A binder to a helical surface that mixes greasy and charged side chains has two chemical jobs. It must cover the hydrocarbon snugly, and it must leave the polar groups with either a partner or access to water. That was the problem posed by this site on a TrmB family transcriptional regulator from Eubacteriales. All structures and binding effects described here were computed, and none was measured.

The target sequence: MAGETKLLDFFLDNLRKVFYPEEWIDLDLELSKSQLLAMLIIDRHGELIMSQIADYLNIPLSTTTGLVNRLVKSGYLRRERSESDRRIVAIQLTETGKTLVVNIKETINQYVERIDRLLSDEERETLMHIFVKVIEALNKEKQDYTAEVESNINKIEIE

The starting design, a 64-residue minibinder with three helices: NKEEEFELALALLEAFSDLSGDDGESESETRVMAEFVFDLAEDKGSSPFKIFLYSLFLAPFFSQ

In silico complex, binder last:
């Protein structure tokens, strides 16, 4: 009980440091979330056409075209004839784009490995349990409130 | 196993998205992030704790 409260205070006080490590600054990520996600899905699939990118990101095709054109201009993406159908122009990562994705992966992993090495097995399990309990408590509180509101509405409608 | 690892990443990212709720994050974006976490775990070695940390770092990073 008291130990869990101290861990929560420590975690909350340091949340900002976890979410904005100084090493993110070295990546110089001026790209938008959609631009980064587009690069990640293109890397995973090797190549995609514009409509597939739009579908994966759930954004309009016109928005996708502008986002991709900016990434091409910045040197992260290129248009190339598809290897599977040479009549089709597909979108691929450039070597610069591939390097950026690798750097993102390595930066995240360096942070995770640093934290993992500092913690005992007991500390790792405690952290996960506390965080899951907090998430579930917040979601349960939200559900309980919603259910109470619905119950009150139903009482009114019963005449 | 691999199905359990992907499902864990997806569940954690969905939970983190629920906490951020109104920031416009979609199920499609959450799935892309879960695939990225899964690929990281496959490449660098996996454990439930590492998947938890990858998911924790990724959600706010991509949410700005």
């Amino acid at each position: 009980m008291a130990g869990e409260t101290k861990l929560l205070d420590f975690f909350l006080d340091n949340l900002r440091k976890v979410f904005y490590p100084e090493e993110w600054i070295d990546l110089d990520l001026e790209l938008s979330k959609s631009q980064l996600l587009a690069m990640l899905i293109i890397d995973r699939h090797g190549e995609l056409i514009m409509s597939q990118i739009a579908d994966y990101l759930n954004i309009p095709l016109s928005t996708t075209t502008g986002l991709v054109n900016r990434l091409v201009k910045s040197g992260y993406l290129r248009r190339e004839r598809s290897e599977s159908d040479r009549r089709i122009v597909a979108i691929q990562l450039t070597e610069t784009g591939k390097t950026l994705v690798v750097n993102i992966k390595e930066t995240i992993n360096q942070y995770v490995e640093r934290i993992d090495r500092l913690l005992s097995d007991e500390e790792r399990e405690t952290l996960m349990h506390i965080f899951v309990k907090v998430i579930e408590a917040l979601n349960k509180e939200k559900q309980d409130y919603t259910a109470e509101v619905e119950s009150n509405i139903n009482k009114i409608e019963i005449e | 196993n691999k199905e359990e690892e992907f499902e864990l990443a997806l569940a954690l990212l969905e939970a983190f998205s629920d906490l951020s709720g109104d920031d416009g994050e979609s199920e499609s974006e959450t799935r892309v992030m879960a695939e990225f976490v899964f690929d990281l775990a496959e490449d660098k070695g996996s454990s439930p704790f590492k998947i938890f940390l990858y998911s924790l770092f990724l959600a706010p990073f991509f949410s700005q």

At the outset, the binder's first helix lay against target F131, I135 and L138. Its second met target L37, L40 and R44, and its third laid a row of aromatic and aliphatic side chains along the target from I108 to F131. A script chose the replacements, applying each set to the best design so far, which also served as the comparison. Every replacement below is in the binder.

Round 1 made V32->A and F62->T, and predicted affinity fell. Binder V32 had rested against target L37 and I41, whereas alanine found no steady partner. Binder F62 had covered target K33, L36 and L40, but threonine only grazed K33. Shrinking both side chains probably left too much of this oily patch uncovered, and the starting design stayed.

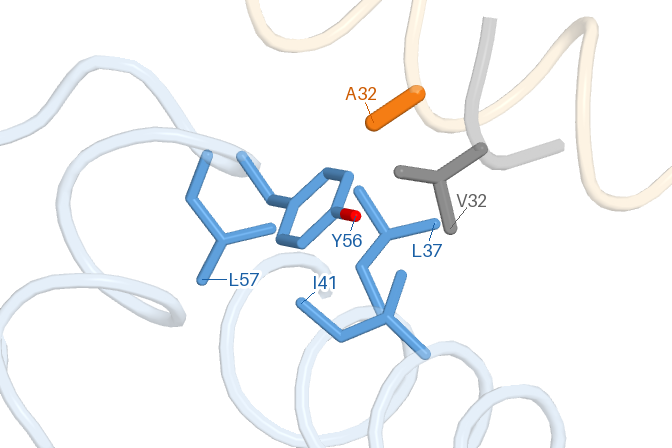
V32->A near target L37, I41, Y56 and L57, with the old side chain gray, the new one orange and the target's residues blue. Only one of the repeated predictions is pictured each time, with dashes for its possible hydrogen bonds; the text follows the consensus of the predictions, so the two can differ.

Round 2 combined A15->G with F62->M, and predicted affinity rose. Glycine only brushed target I135, which the alanine had leaned on. Methionine kept the contact with target K33 and exchanged L36 and L40 for L37. Its flexible, nonpolar chain may suit that surface, though the two replacements cannot be credited separately. Both were carried forward.

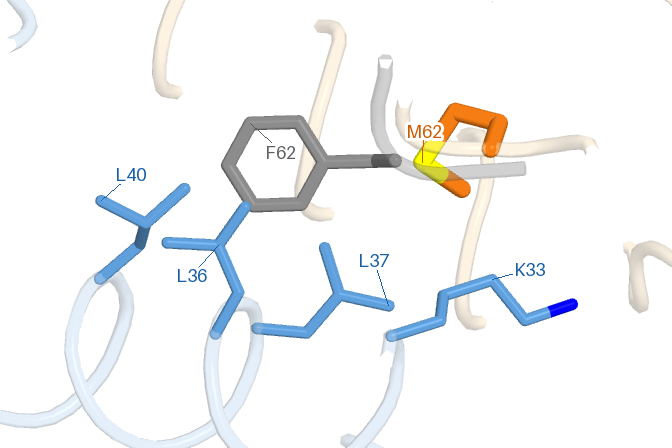
F62->M beside target K33, L36, L37 and L40.

With D18->E, F36->R and Q64->M in round 3, predicted affinity dropped sharply, and the set was discarded. Binder D18 had made polar contacts with target N139 and K142, F36 had sat against target L40, I104 and K105, and Q64 had hydrogen-bonded to the backbone of target K33. The new complex could not be placed reliably, so its contacts are unknown. Putting arginine's charge beside leucine, isoleucine and a lysine is one plausible cause.

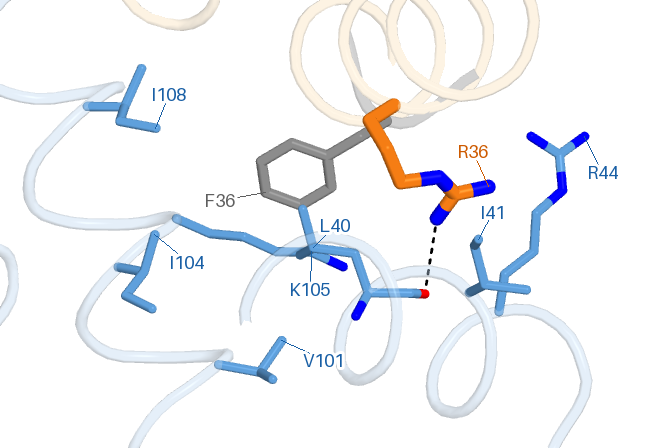
F36->R with target L40, I41, R44, V101, I104, K105 and I108.

Round 4 tried E29->W, F36->I and M62->F, and brought a large decrease in predicted affinity. Tryptophan gave up the glutamate's salt bridge to target K33 and hardly reached L37 or Y56. Isoleucine held target L40 but lost I104 and K105, suggesting that it could not span the gap as the ring had. The restored phenylalanine at 62 did contact target L36, L37 and L40, but the design was set aside.

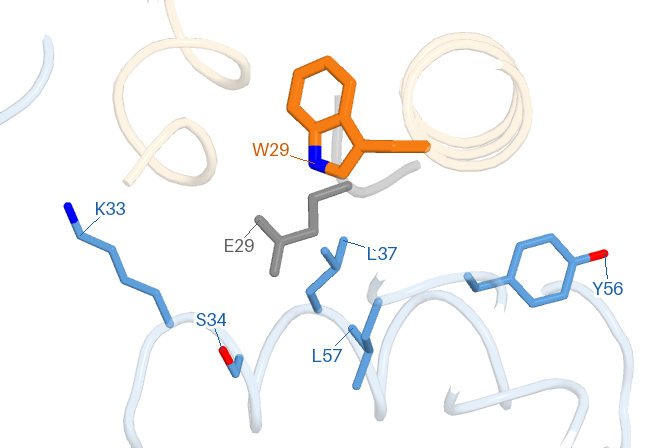
E29->W near target K33, S34, L37, Y56 and L57.

Predicted affinity increased in round 5, which introduced D18->L, K50->Q and P60->L. Leucine at 18 stayed against target N139 without the aspartate's hydrogen bond or salt bridge. Glutamine at 50 kept touching target V112 and traded a salt bridge with E113 for a hydrogen bond to D116. Leucine at 60 moved the contact from target Y20 to L15 and R16, and removing a proline may also have steadied the third helix. Binder L12 and L19 both gained contact with target F131. The three replacements share the credit, and this became the best design so far.

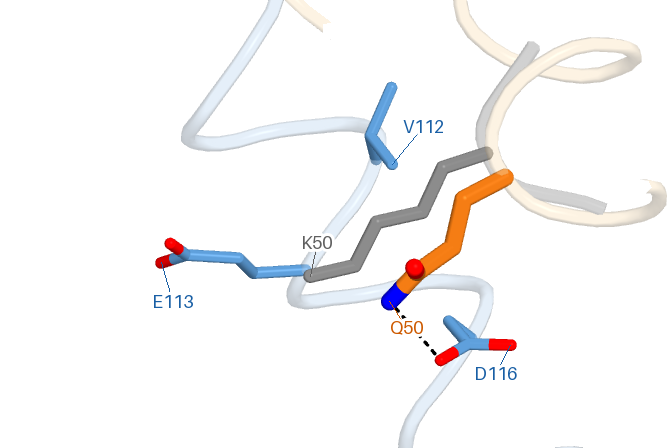
K50->Q alongside target V112, E113 and D116.

Round 6 paired L40->K with F61->R, and predicted affinity decreased. Binder L40 had lain along target K105, while the lysine only skimmed N109. Binder F61 had nestled among target W24, L36 and I104; arginine kept W24 and met I25 but lost the other two. Positive charges seem poor substitutes for hydrocarbon here, and neither was kept.

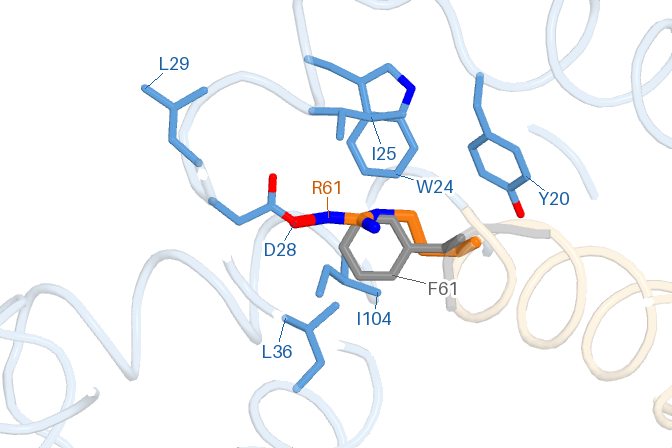
F61->R with target Y20, W24, I25, D28, L29, L36 and I104.

In round 7, L40->K came with F52->M, and predicted affinity fell steeply. This time the lysine hydrogen-bonded to target N109. Methionine retained the phenylalanine's contacts with target M128 and F131 but lost L127, and binder L12 and L19 came away from F131. The ring at 52 may help organize that hydrophobic cluster, although the lysine could share the blame. The round 5 design stayed.

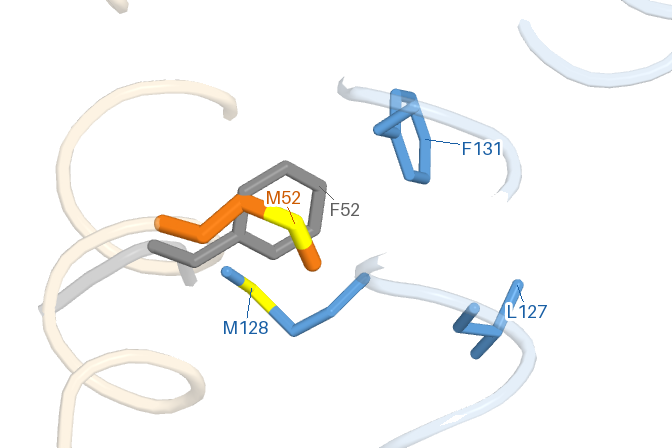
F52->M next to target L127, M128 and F131.

Round 8 brought L12->F, E25->K and E29->N, leaving predicted affinity about level. Phenylalanine kept the contact with target F131 and added V149. Lysine at 25 lost the salt bridge to target K33, as expected for a reversed charge, and asparagine at 29 still touched target L37. The gain and loss may have cancelled, or neither mattered much. Nothing was adopted.

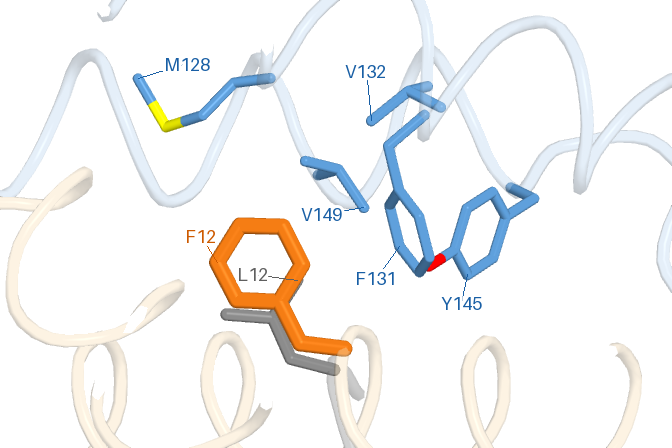
L12->F with target M128, F131, V132, Y145 and V149.

Round 9 tested L12->S, F57->Y and L60->I, and predicted affinity was essentially unchanged. Serine made only glancing contact with target F131. Tyrosine kept target Y111 and V112, lost F19, I108 and I115, and hydrogen-bonded to the backbone of V18. Isoleucine shifted from target L15 and R16 to F19 and Y20. New contacts perhaps made up for the old ones, but the set was not carried forward.

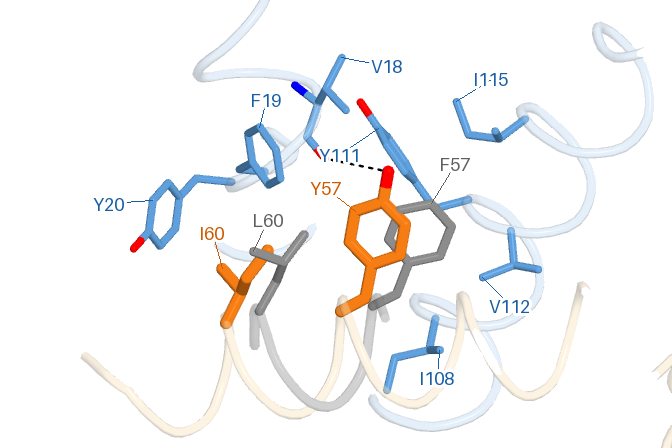
F57->Y and L60->I among target V18, F19, Y20, I108, Y111, V112 and I115.

After L19->I and L56->F in round 10, predicted affinity held steady. Isoleucine met the same target residues as leucine, namely L8, F131 and I135, so that patch appears to accept either shape. Despite its size, phenylalanine only brushed target L12 and L15, where leucine had sat firmly on L15. The best design so far remained in place.

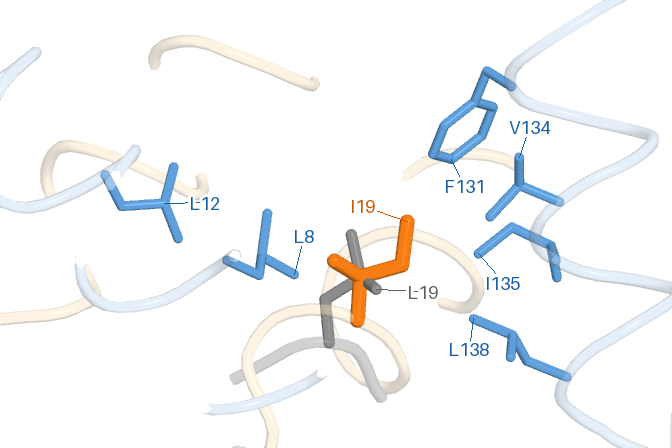
L19->I near target L8, L12, F131, V134, I135 and L138.

Round 11 made L12->M, E35->P and L56->A, and predicted affinity went down. Methionine preserved the contact with target F131. Proline, however, nearly lost the glutamate's contact with target R44, and alanine no longer reached target L15. Proline also lacks the backbone NH that a helix normally uses, so it may have distorted the second helix. These replacements were dropped.

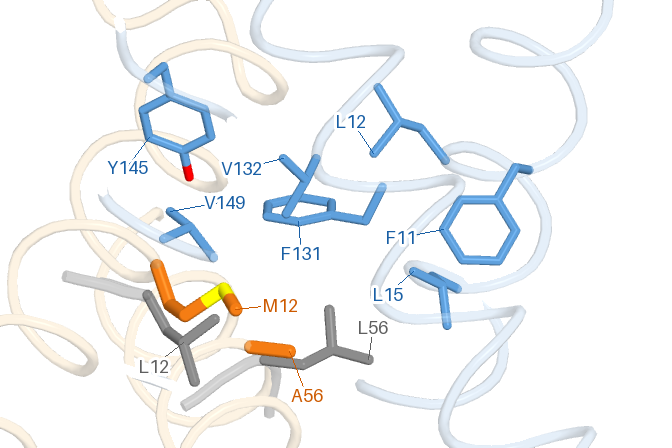
L12->M and L56->A with target F11, L12, L15, F131, V132, Y145 and V149.

Predicted affinity fell with round 12's S28->V, Q50->H and F57->W. Valine touched target L57 as serine had, and histidine reproduced glutamine's contacts, including the hydrogen bond to target D116. Tryptophan gained a hydrogen bond to the backbone of target F19 but left V112 and I115. The larger ring may fit that groove less well, though it was not tested alone. None of the three was retained.

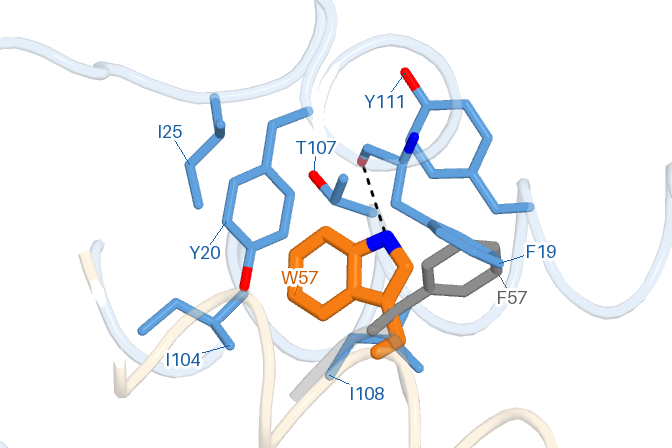
F57->W with target F19, Y20, I25, I104, T107, I108 and Y111.

Round 13 introduced G15->F, L18->H and L53->T, and predicted affinity decreased. Phenylalanine settled against target F131, I135 and L138, far more than glycine had managed, but binder L19 lost F131 and I135, as if displaced. Histidine let go of target N139. Threonine kept target V112 while losing I115 and D116. The added packing apparently failed to repay these losses, and the design was passed over.

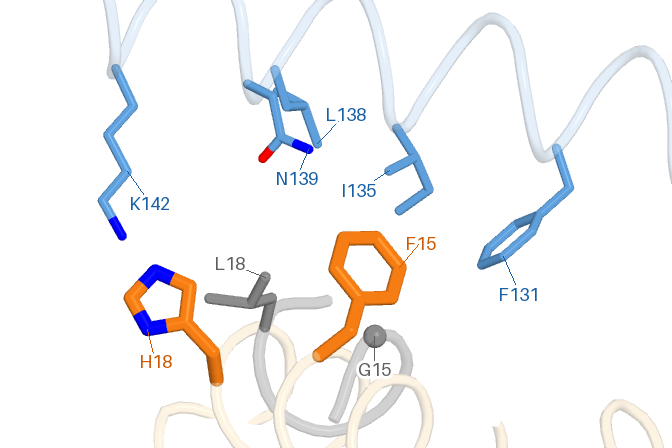
G15->F and L18->H beside target F131, I135, L138, N139 and K142.

For F36->M, D39->R and F57->W in round 14, predicted affinity fell a long way. Methionine touched target L37 and L40 but lost I104 and K105. Arginine replaced a salt bridge to target R44 with a close approach of two positive charges. Tryptophan again left target V112 and I115, now also giving up Y111 and leaning toward Y20 and W24. Repulsion and poorer packing could both have contributed, and the round 5 design stood.

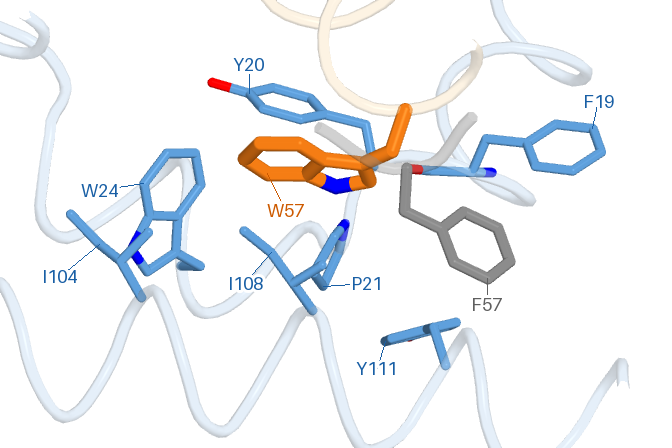
F57->W among target F19, Y20, P21, W24, I104, I108 and Y111.

Round 15 combined S28->N and D39->Y, lowering predicted affinity. Asparagine contacted target N58 in place of L57. Tyrosine lay against target R44 and hydrogen-bonded to D43, but could not supply the aspartate's negative charge. Binder F36 also slipped off target I104 and K105, which may have outweighed new salt bridges from binder E35 and E42. The pair was not kept.

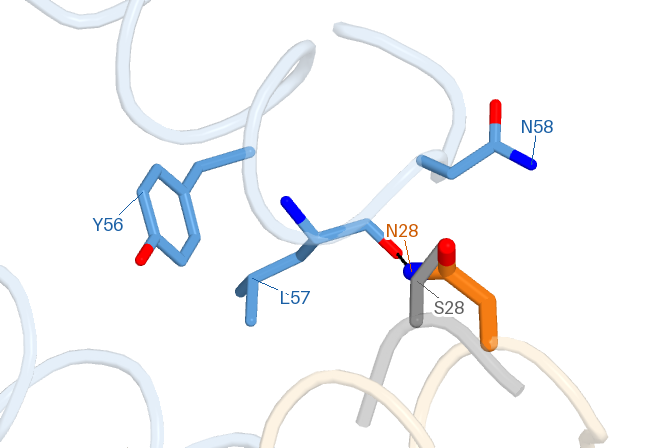
S28->N near target Y56, L57 and N58.

When D39->Y was joined by F61->M in round 16, predicted affinity declined. Tyrosine once more exchanged the salt bridge to target R44 for packing and a hydrogen bond to D43. Methionine held target W24 and I104 and swapped L36 for I108. The missing salt bridge is a reasonable suspect, as is the loss of a flat ring against W24. The best design so far was unchanged.

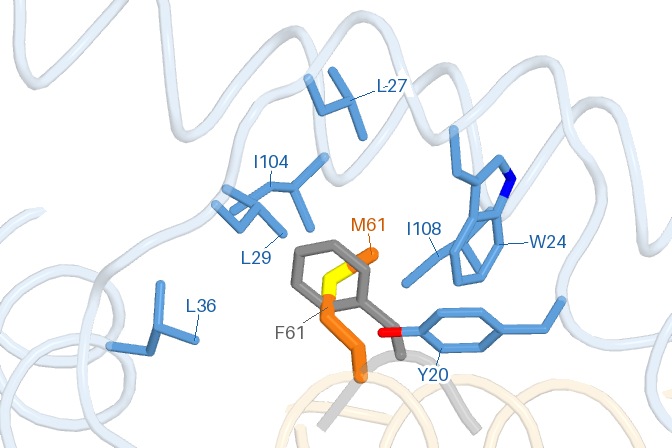
F61->M with target Y20, W24, L27, L29, L36, I104 and I108.

Round 17 tried F36->Y, F52->Y and L58->M, and predicted affinity fell. Tyrosine at 36 hydrogen-bonded to target D43 and K105 but lost I104, while tyrosine at 52 lost target L127. Methionine loosened the leucine's hold on target I108. The new hydroxyls may have drawn both rings away from their nonpolar partners, and the set was discarded.

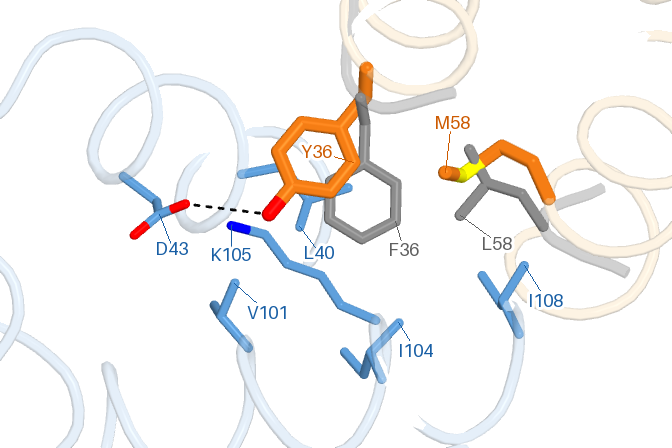
F36->Y and L58->M near target L40, D43, V101, I104, K105 and I108.

With E29->V and Q50->N in round 18, predicted affinity decreased. Valine made only faint contact with target L37, which glutamate had rested on. Asparagine, one carbon shorter than glutamine, lost the hydrogen bond to target D116 and scarcely reached V112. Both side chains were probably too short for these partners, and neither was adopted.

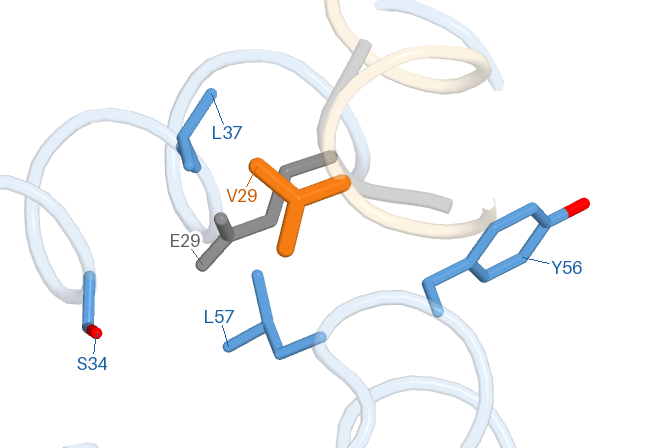
E29->V beside target S34, L37, Y56 and L57.

The best design overall was therefore the one from round 5, carrying A15->G, D18->L, K50->Q, P60->L and F62->M. Its predicted affinity was far above that of the start, and its interface was modelled with confidence.

The final sequence: NKEEEFELALALLEGFSLLSGDDGESESETRVMAEFVFDLAEDKGSSPFQIFLYSLFLALFMSQ

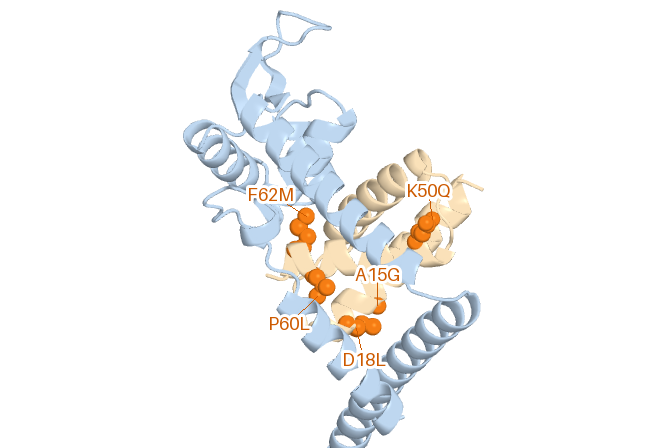
The whole final complex, with the target pale blue, the binder pale orange and the side chains that differ from the start as orange spheres.

Since replacements always came in groups, the preferences at individual positions are inferences. The predictions favor a hydrophobic third helix, with binder F49 and F52 against target L127 and M128, L53 and F57 over target V112 and I115, and F61 against target W24, L36 and I104. They also favor phenylalanine at binder 36, bridging target L40 and I104; every design that changed it lost predicted affinity. Leucine or isoleucine at binder 19 suited target F131 and I135, while leucine at 60 and methionine at 62 covered target L15 and L37 in the best design.

Among the polar positions, the predictions favor aspartate at binder 39 facing target R44, and glutamine at 50 reaching target D116. Binder 12 appeared tolerant, and tyrosine was accommodated at 57. The predictions argue against positive charges at binder 36, 39, 40 and 61, tryptophan at 57, proline within the second helix, and small side chains at 32, 53, 56 and 62. New hydrogen bonds repeatedly failed to raise predicted affinity when hydrophobic packing or the salt bridge to target R44 was given up along the way.